Mutating a helical minibinder against Campylobacterota MreB

The surface this binder covers is made mostly of loops: the target's N-terminal tail, a stretch rich in hydrophobic side chains, and the ends of neighbouring helices. The target is the rod shape-determining protein MreB from Campylobacterota, possibly just one domain of it, and the binder is a 69-residue helical miniprotein.

Target sequence: MLSMFKTQIFYVKIRENSFNIKCIDSGENIVLDAKTPFSSKRLLIGEFEVAEKLLRSGFKKLIKGFIAPIAVKHPLELVDDKLSGVEEKIFREIALSAGARKVKLWLGDELTDQELLSV

Starting binder: SNPEERYFKVREKVPELTEEEAVIYVLLQYEGFSHEEIERAFELRNGPEGAEEYKKAYERIKRVVKENQ

Structure prediction before any mutation:
Amino acid sequence: MLSMFKTQIFYVKIRENSFNIKCIDSGENIVLDAKTPFSSKRLLIGEFEVAEKLLRSGFKKLIKGFIAPIAVKHPLELVDDKLSGVEEKIFREIALSAGARKVKLWLGDELTDQELLSV
Amino acid sequence: SNPEERYFKVREKVPELTEEEAVIYVLLQYEGFSHEEIERAFELRNGPEGAEEYKKAYERIKRVVKENQ
Repeated sequence: MLSMFKTQIFYVKIRENSFNIKCIDSGENIVLDAKTPFSSKRLLIGEFEVAEKLLRSGFKKLIKGFIAPIAVKHPLELVDDKLSGVEEKIFREIALSAGARKVKLWLGDELTDQELLSV
Repeated sequence: SNPEERYFKVREKVPELTEEEAVIYVLLQYEGFSHEEIERAFELRNGPEGAEEYKKAYERIKRVVKENQ
């Protein structure tokens, strides 16, 4: 009952052609490796529709309530210390298109569960 | 004061609502969620037809609530 009124938070770690998604509430974790590549040599997200479809499939497996999730996206490869404006827009739009209602972008050390609850 | 308390009051006042319908009603009326935000969850859970499923659920919620006034 209580969980049906809470927004789920999905922590999405992104590597070349791979999403690692953790639902912070339940601790459930899935790894989605792309069969059709979405990364290129220079761009972590080179194929928007391929990445969006894969991410959506992961969100679908993890969602449990009637509220679209909050996604915290953490690119771990092929990004500099700061995201360009184009990179920020692409990362945000992929997560929104995949079904998130709100998107936070993170660069830096991997976030703990405690830190993720405060986003 | 909290969504669980409001949920139980809604269930008491409008007993024809299912548990899920009462959750949706509380989210819309008291917790500040928009139709779009809930519809996105329906689409994610149920696929392309989820938006229509949400619309049908909300139409039933409205009818049942009105009938209990």

All structures and binding effects here come from computed models of the complex, and none is measured. Each mutant is built on and compared with the best design so far, called the template. Mutations are always in the binder.

The first mutant is L44Y. In the binder's third helix, L44 sits among the target's F59, K60, I63 and P69. The result is a large predicted loss. The model cannot place the mutant reliably, and a likely reason is that tyrosine's rigid ring and hydroxyl do not fit where leucine does. The starting design remains the template.

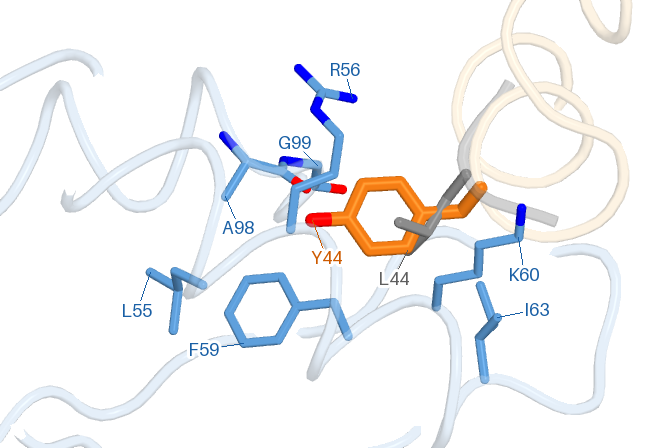
L44Y laid onto the template's pose near target F59, K60 and I63, with the old side chain gray, the new one orange and target residues blue. Only one of the repeated predictions is pictured each time, with dashes for its possible hydrogen bonds; the text follows the consensus of the predictions, so the two can differ.

R40K changes a third-helix arginine that lies against target A68 and hydrogen-bonds to the backbone of target L96. Predicted affinity rises. The lysine keeps both contacts and also bonds to the target's backbone at A100, so its compact amine may suit this cluster of carbonyls better than a broad guanidinium. R40K enters the template.

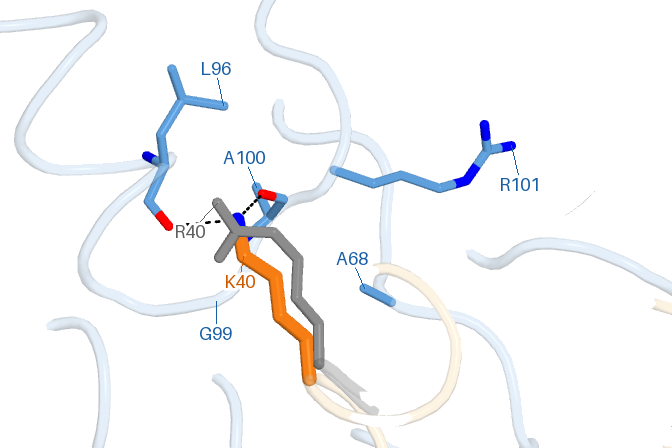
R40K with target A68, L96, G99 and A100.

F42Y and L44A come together in the third helix, where F42 touches target F66 and L44 meets target F59, K60 and I63. Computed binding goes down sharply. Y42 still reaches F66, but A44 only grazes the target, and binder E37 loses its salt bridge to target R101. Leaving leucine's site underfilled is the likelier cause, though the tyrosine is not tested alone.

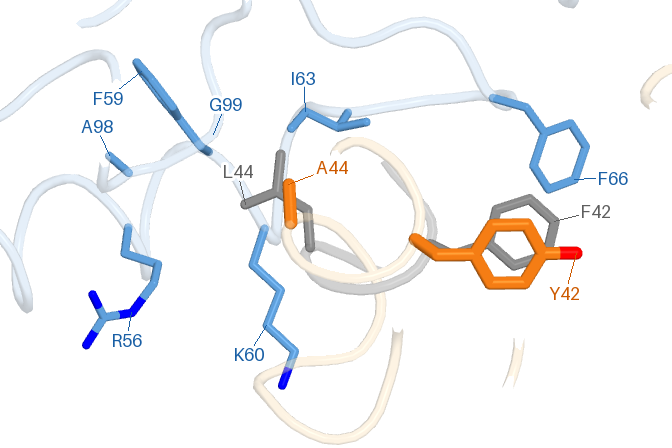
F42Y and L44A with target F59, K60, I63 and F66.

P3L replaces a proline at the start of the first helix, next to target M1 and F5. Predicted affinity is essentially unchanged. The leucine holds F5 and gives up M1, suggesting that a larger hydrophobic group adds little at this edge. The template keeps its proline.

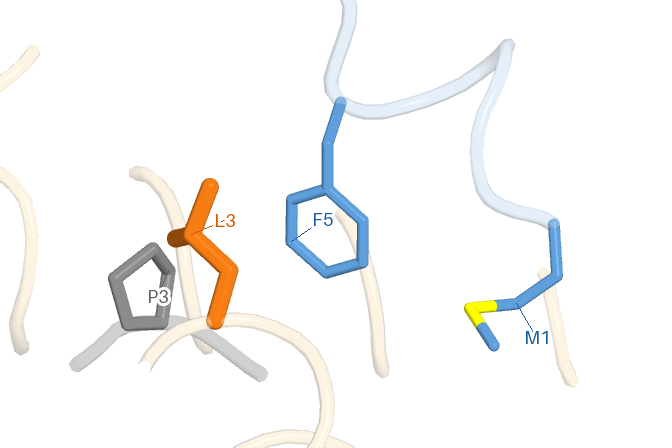
P3L with target M1 and F5.

E37R and R45T alter both ends of the third helix's contact face. E37 forms the salt bridge to target R101 and a backbone bond to target A68, while R45 leans on target I63 and bonds to the backbone of K64 and G65. Predicted affinity falls steeply. No dependable binding position emerges. R37 would face another positive charge, and threonine is probably too short to reach the loop, so either could be responsible.

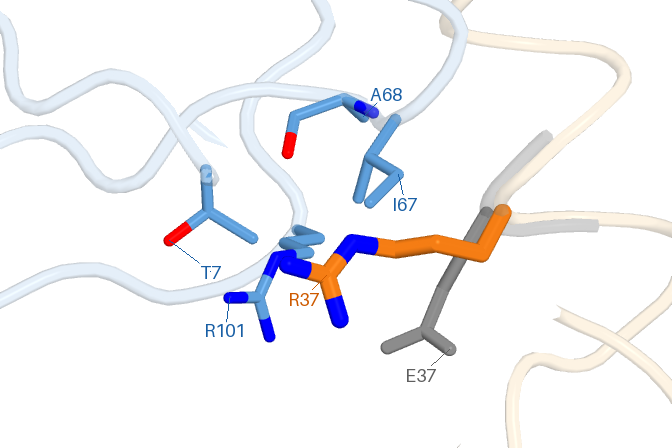
E37R laid onto the template's pose, with target A68 and R101.

A41E changes a small third-helix residue tucked against target F66 and I67. It brings a large predicted loss. The binder's placement becomes uncertain, plausibly because a carboxylate is being pushed into a hydrophobic spot with no charged partner.

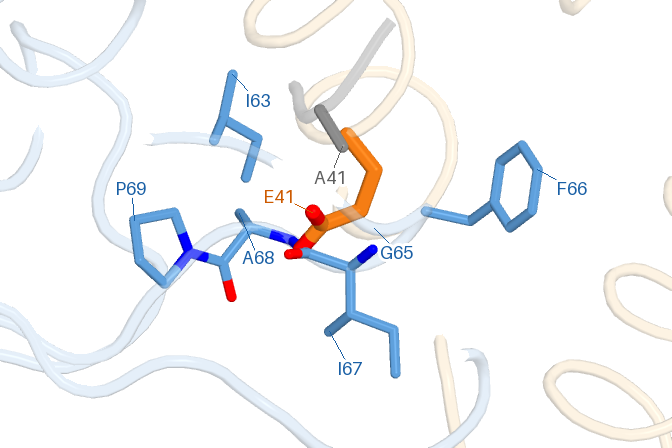
A41E laid onto the template's pose, with target F66, I67 and A68.

The next mutant combines L27F and F33G. L27, in the second helix, touches target F5 and I67, and F33, in the following loop, also rests on I67. Predicted affinity is lower. F27 keeps I67 but loses F5, G33 makes no lasting contact, and binder F42 comes away from target F66. Thinner hydrophobic coverage probably explains the decline, though the two mutations cannot be separated.

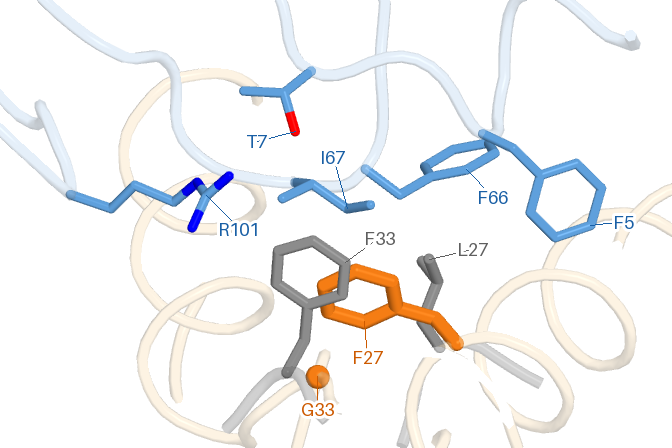
L27F and F33G with target F5, F66 and I67.

E4A shortens a first-helix glutamate that touches target M1 and L2 and bonds to the backbone of L2. Computed binding stays about level. The alanine retains only the contact with L2, so the hydrogen bond to the tip of the tail appears to be worth little. The mutation is not carried forward.

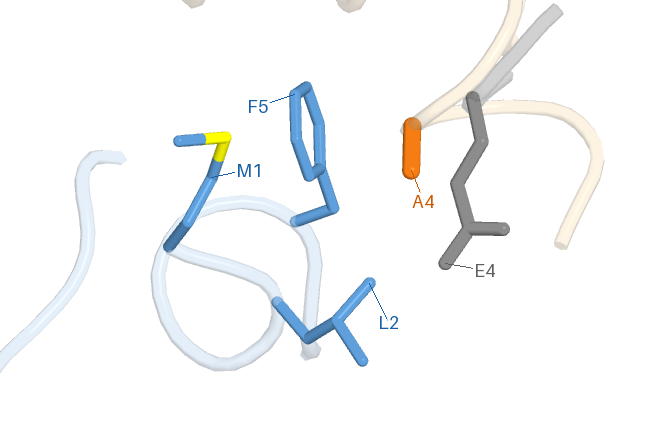
E4A with target M1, L2 and F5.

Y7K and V26A involve the first and second helices. Both original residues touch target F5, and Y7 also meets target L2. Here predicted affinity drops a long way. The complex has no trustworthy arrangement. Removing an aromatic ring and trimming a valine together probably dismantles the hydrophobic seat for F5.

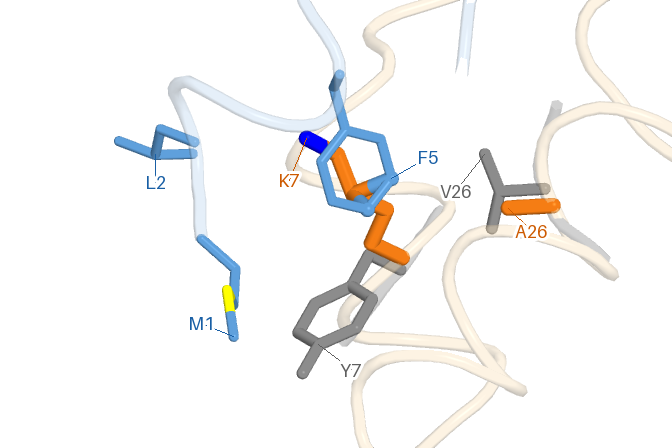
Y7K and V26A with target L2 and F5.

Y7E is paired with R45N. The tyrosine lies against target L2 and F5, and the arginine reaches target I63 and the backbone of K64 and G65. This is a large predicted loss, and the model settles on no clear pose. Glutamate is a poor partner for F5, and asparagine lacks arginine's reach. Each position has now figured in two losing pairs, but neither is changed alone.

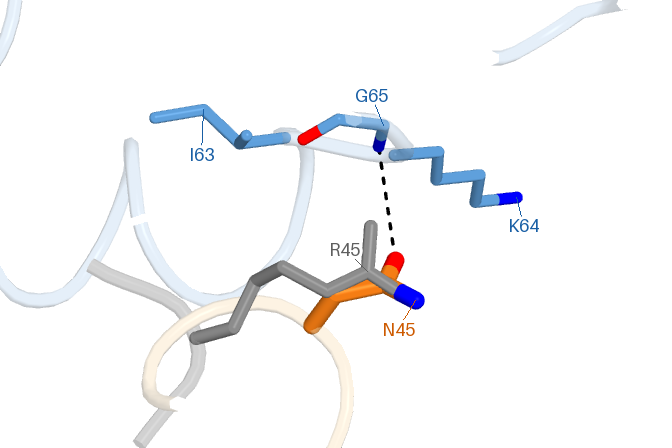
R45N with target I63, K64 and G65.

K40I and A41L change neighbours in the third helix. K40 touches target A68 and bonds to the backbone of L96 and A100, while A41 meets target F66 and I67. Computed binding goes far down. I40 touches A68 and G99 but has no side-chain hydrogen-bond donor, and L41 retains only F66. Binder E37 and F42 also lose contacts. The missing amine, an oversized leucine, or both may shift the helix.

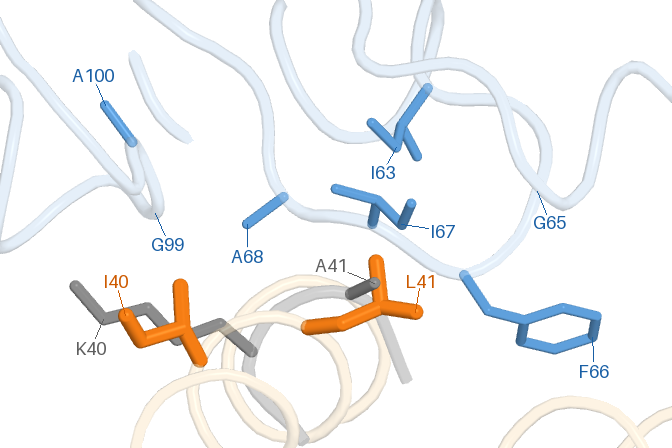
K40I and A41L with target F66, I67, A68, G99 and A100.

E4M comes with F33W. E4 contacts the target's tail at M1 and L2, and F33 rests on target I67. Predicted affinity is much lower, with no convincing placement of the binder. Since position 4 accepts alanine, crowding by the tryptophan is the stronger suspect, although methionine could behave differently.

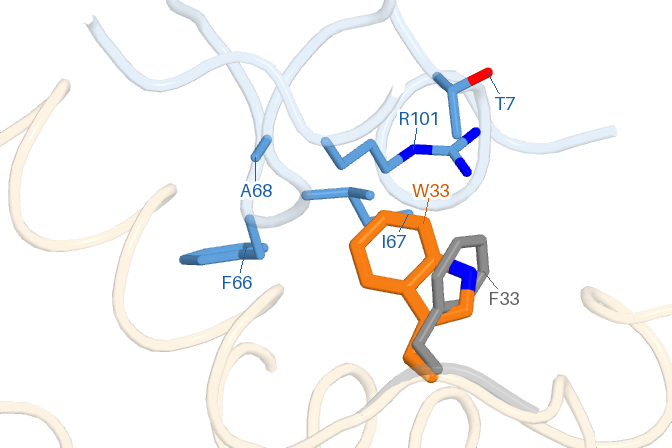
F33W laid onto the template's pose, with target I67, A68 and R101.

E20D and A41V both concern target F66, which E20 touches from the second helix and A41 from the third. A41 also meets target I67. The pair gives a predicted gain. D20 stays on F66, V41 adds target A68 to the alanine's contacts, and binder I24 and L27 now reach F66 too. Valine may fill a space too tight for leucine and too nonpolar for glutamate, but its effect is not isolated from that of D20. E37 loses its salt bridge to target R101, which therefore seems dispensable. Both mutations join the template.

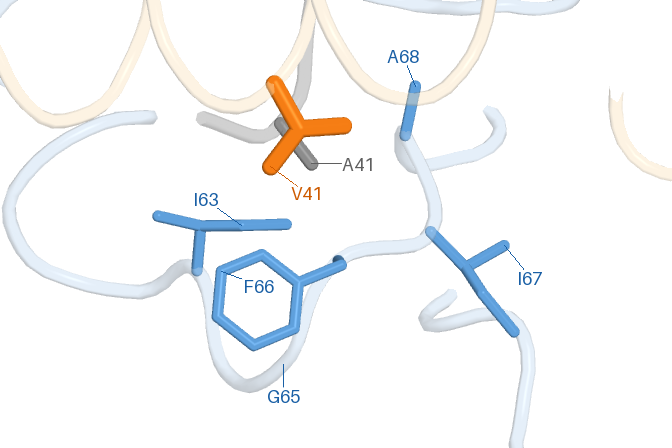
A41V with target F66, I67 and A68.

D20M and L44D follow. D20 borders target F66, and L44 lies against target F59, K60 and I63. Predicted affinity falls heavily, and the binding position is left unresolved. A short, charged aspartate in leucine's largely hydrophobic site is the probable cause, with the methionine's share unknown.

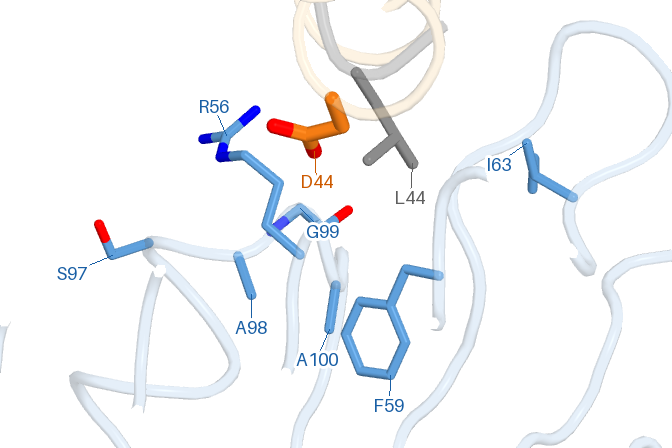
L44D laid onto the template's pose, with target R56, F59 and I63.

F8D and E43R change a first-helix phenylalanine touching target L2 and a third-helix glutamate that just brushes target R56. Computed binding goes up. D8 has no stable target contact, and R43 bonds to R56 through its own backbone. Binder E4 moves from the tail's tip to target F5, while K40 bonds to the backbone of target L96 and lies against A100. The contacts do not explain why these side chains help, especially an arginine near another arginine, though the binder may settle slightly differently. The template takes both.

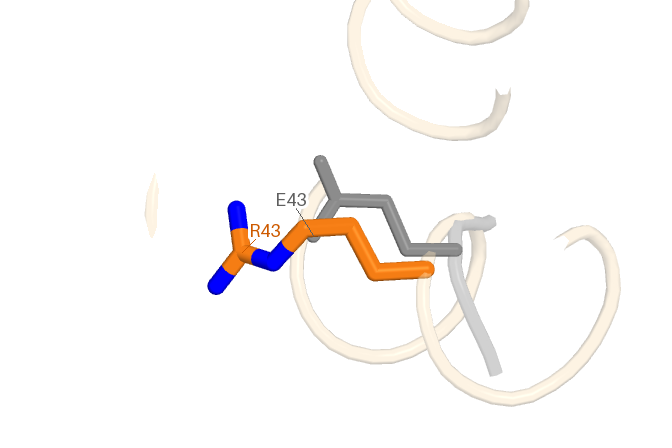
E43R, with no target residue close enough to be drawn.

I24F and V26F put aromatic rings into the second helix, where I24 touches target F66 and V26 touches target F5. The outcome is a large predicted loss. No reliable complex forms in the model. The rings probably crowd the target's phenylalanines or disturb the binder's own helix packing.

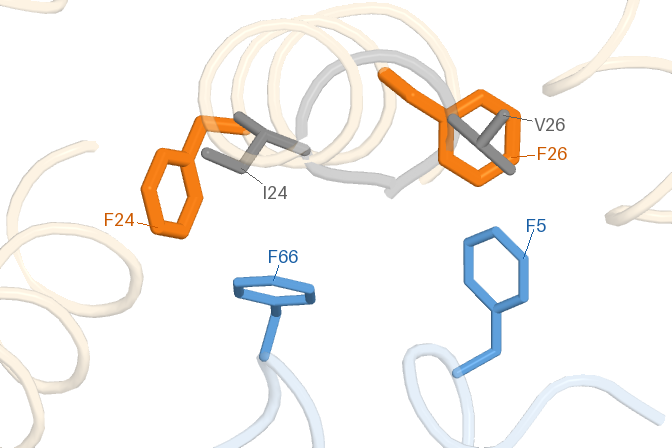
I24F and V26F with target F5 and F66.

P3V is combined with L44Q. P3 touches target F5, while L44 now meets target F59, K60 and G99 and bonds through its backbone to target R56. Predicted affinity is far lower, and the pose is in doubt. Position 3 tolerates leucine, which points to the glutamine: it is near leucine in size but brings a polar amide to the site.

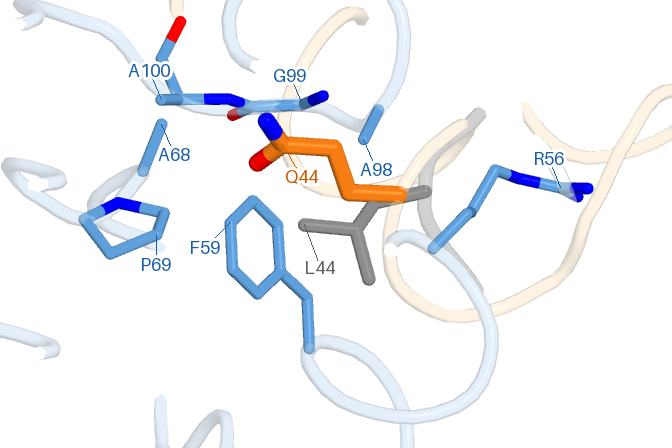
L44Q laid onto the template's pose, with target R56, F59 and G99.

E19L and L44F change a second-helix residue with no regular target contact and the leucine lying against target F59, K60 and G99. Computed binding drops sharply. Again the binder cannot be placed with confidence. E19L is not tested alone, but the resemblance to L44Y suggests that the site needs leucine's shape as well as its hydrophobicity.

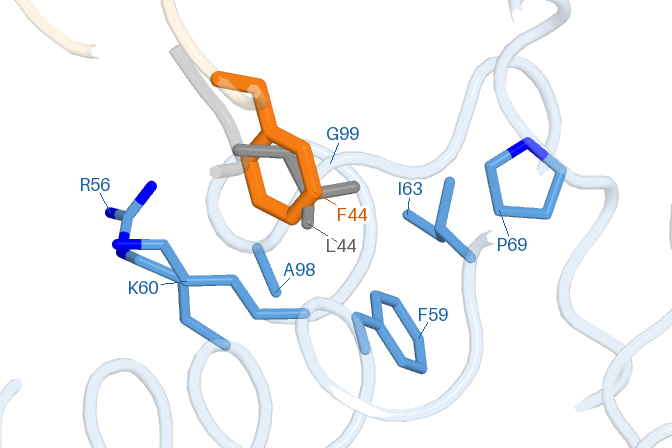
L44F with target F59, K60, I63 and G99.

L27I and R43K are both conservative. L27 spans target F5, F66 and I67, and the backbone of R43 bonds to target R56. Predicted affinity falls. Both new residues keep these contacts, but binder L44 loses its bond to R56 and R45 its bond to the backbone of target I63. K40 exchanges packing on target A100 for a hydrogen bond. A small shift of the third helix may be responsible, and it cannot be assigned to either mutation.

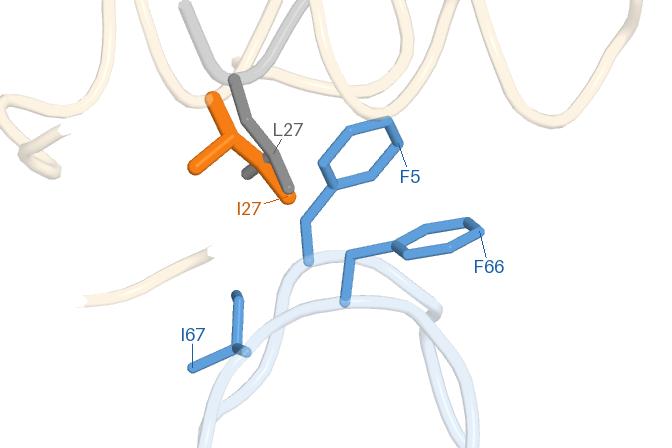
L27I with target F5, F66 and I67.

The best design overall carries F8D, E20D, R40K, A41V and E43R. Its predicted affinity is much higher than the starting binder's, and its interface is modelled with confidence.

Final binder: SNPEERYDKVREKVPELTEDEAVIYVLLQYEGFSHEEIEKVFRLRNGPEGAEEYKKAYERIKRVVKENQ

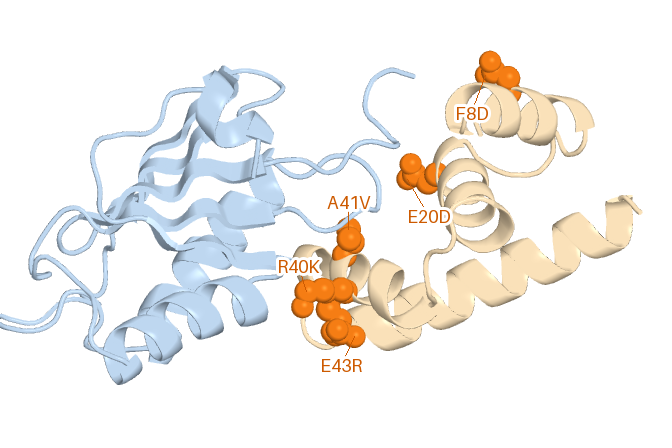
The whole final complex, with the target pale blue, the binder pale orange and side chains that differ from the start as orange spheres.

The predictions favor close hydrophobic packing around the target's F5, F66 and I67. Binder Y7, V23 and V26 cradle F5, and L27 spans all three. V23, I24, V41 and F42 surround F66, while F33 and V41 cover I67. Position 41 appears to want a small nonpolar side chain. Position 44, against target F59 and K60, does best with leucine, since every mutant with a smaller, polar or aromatic residue there shows a large predicted loss.

Around this core, the models favor long basic side chains that reach the target's backbone: lysine at binder position 40 near target L96, and arginine at 45 near target I63 and G65. D8, D20 and R43 are worth retaining, though their individual contributions are unknown. Binder positions 3 and 4 tolerate some change, and the salt bridge to target R101 seems optional. The changes to avoid are charge at 7, 41 or 44, larger aromatic rings at 24, 26, 27 or 33, and trimming 26, 33 or 45, bearing in mind that most of this evidence comes from paired mutations.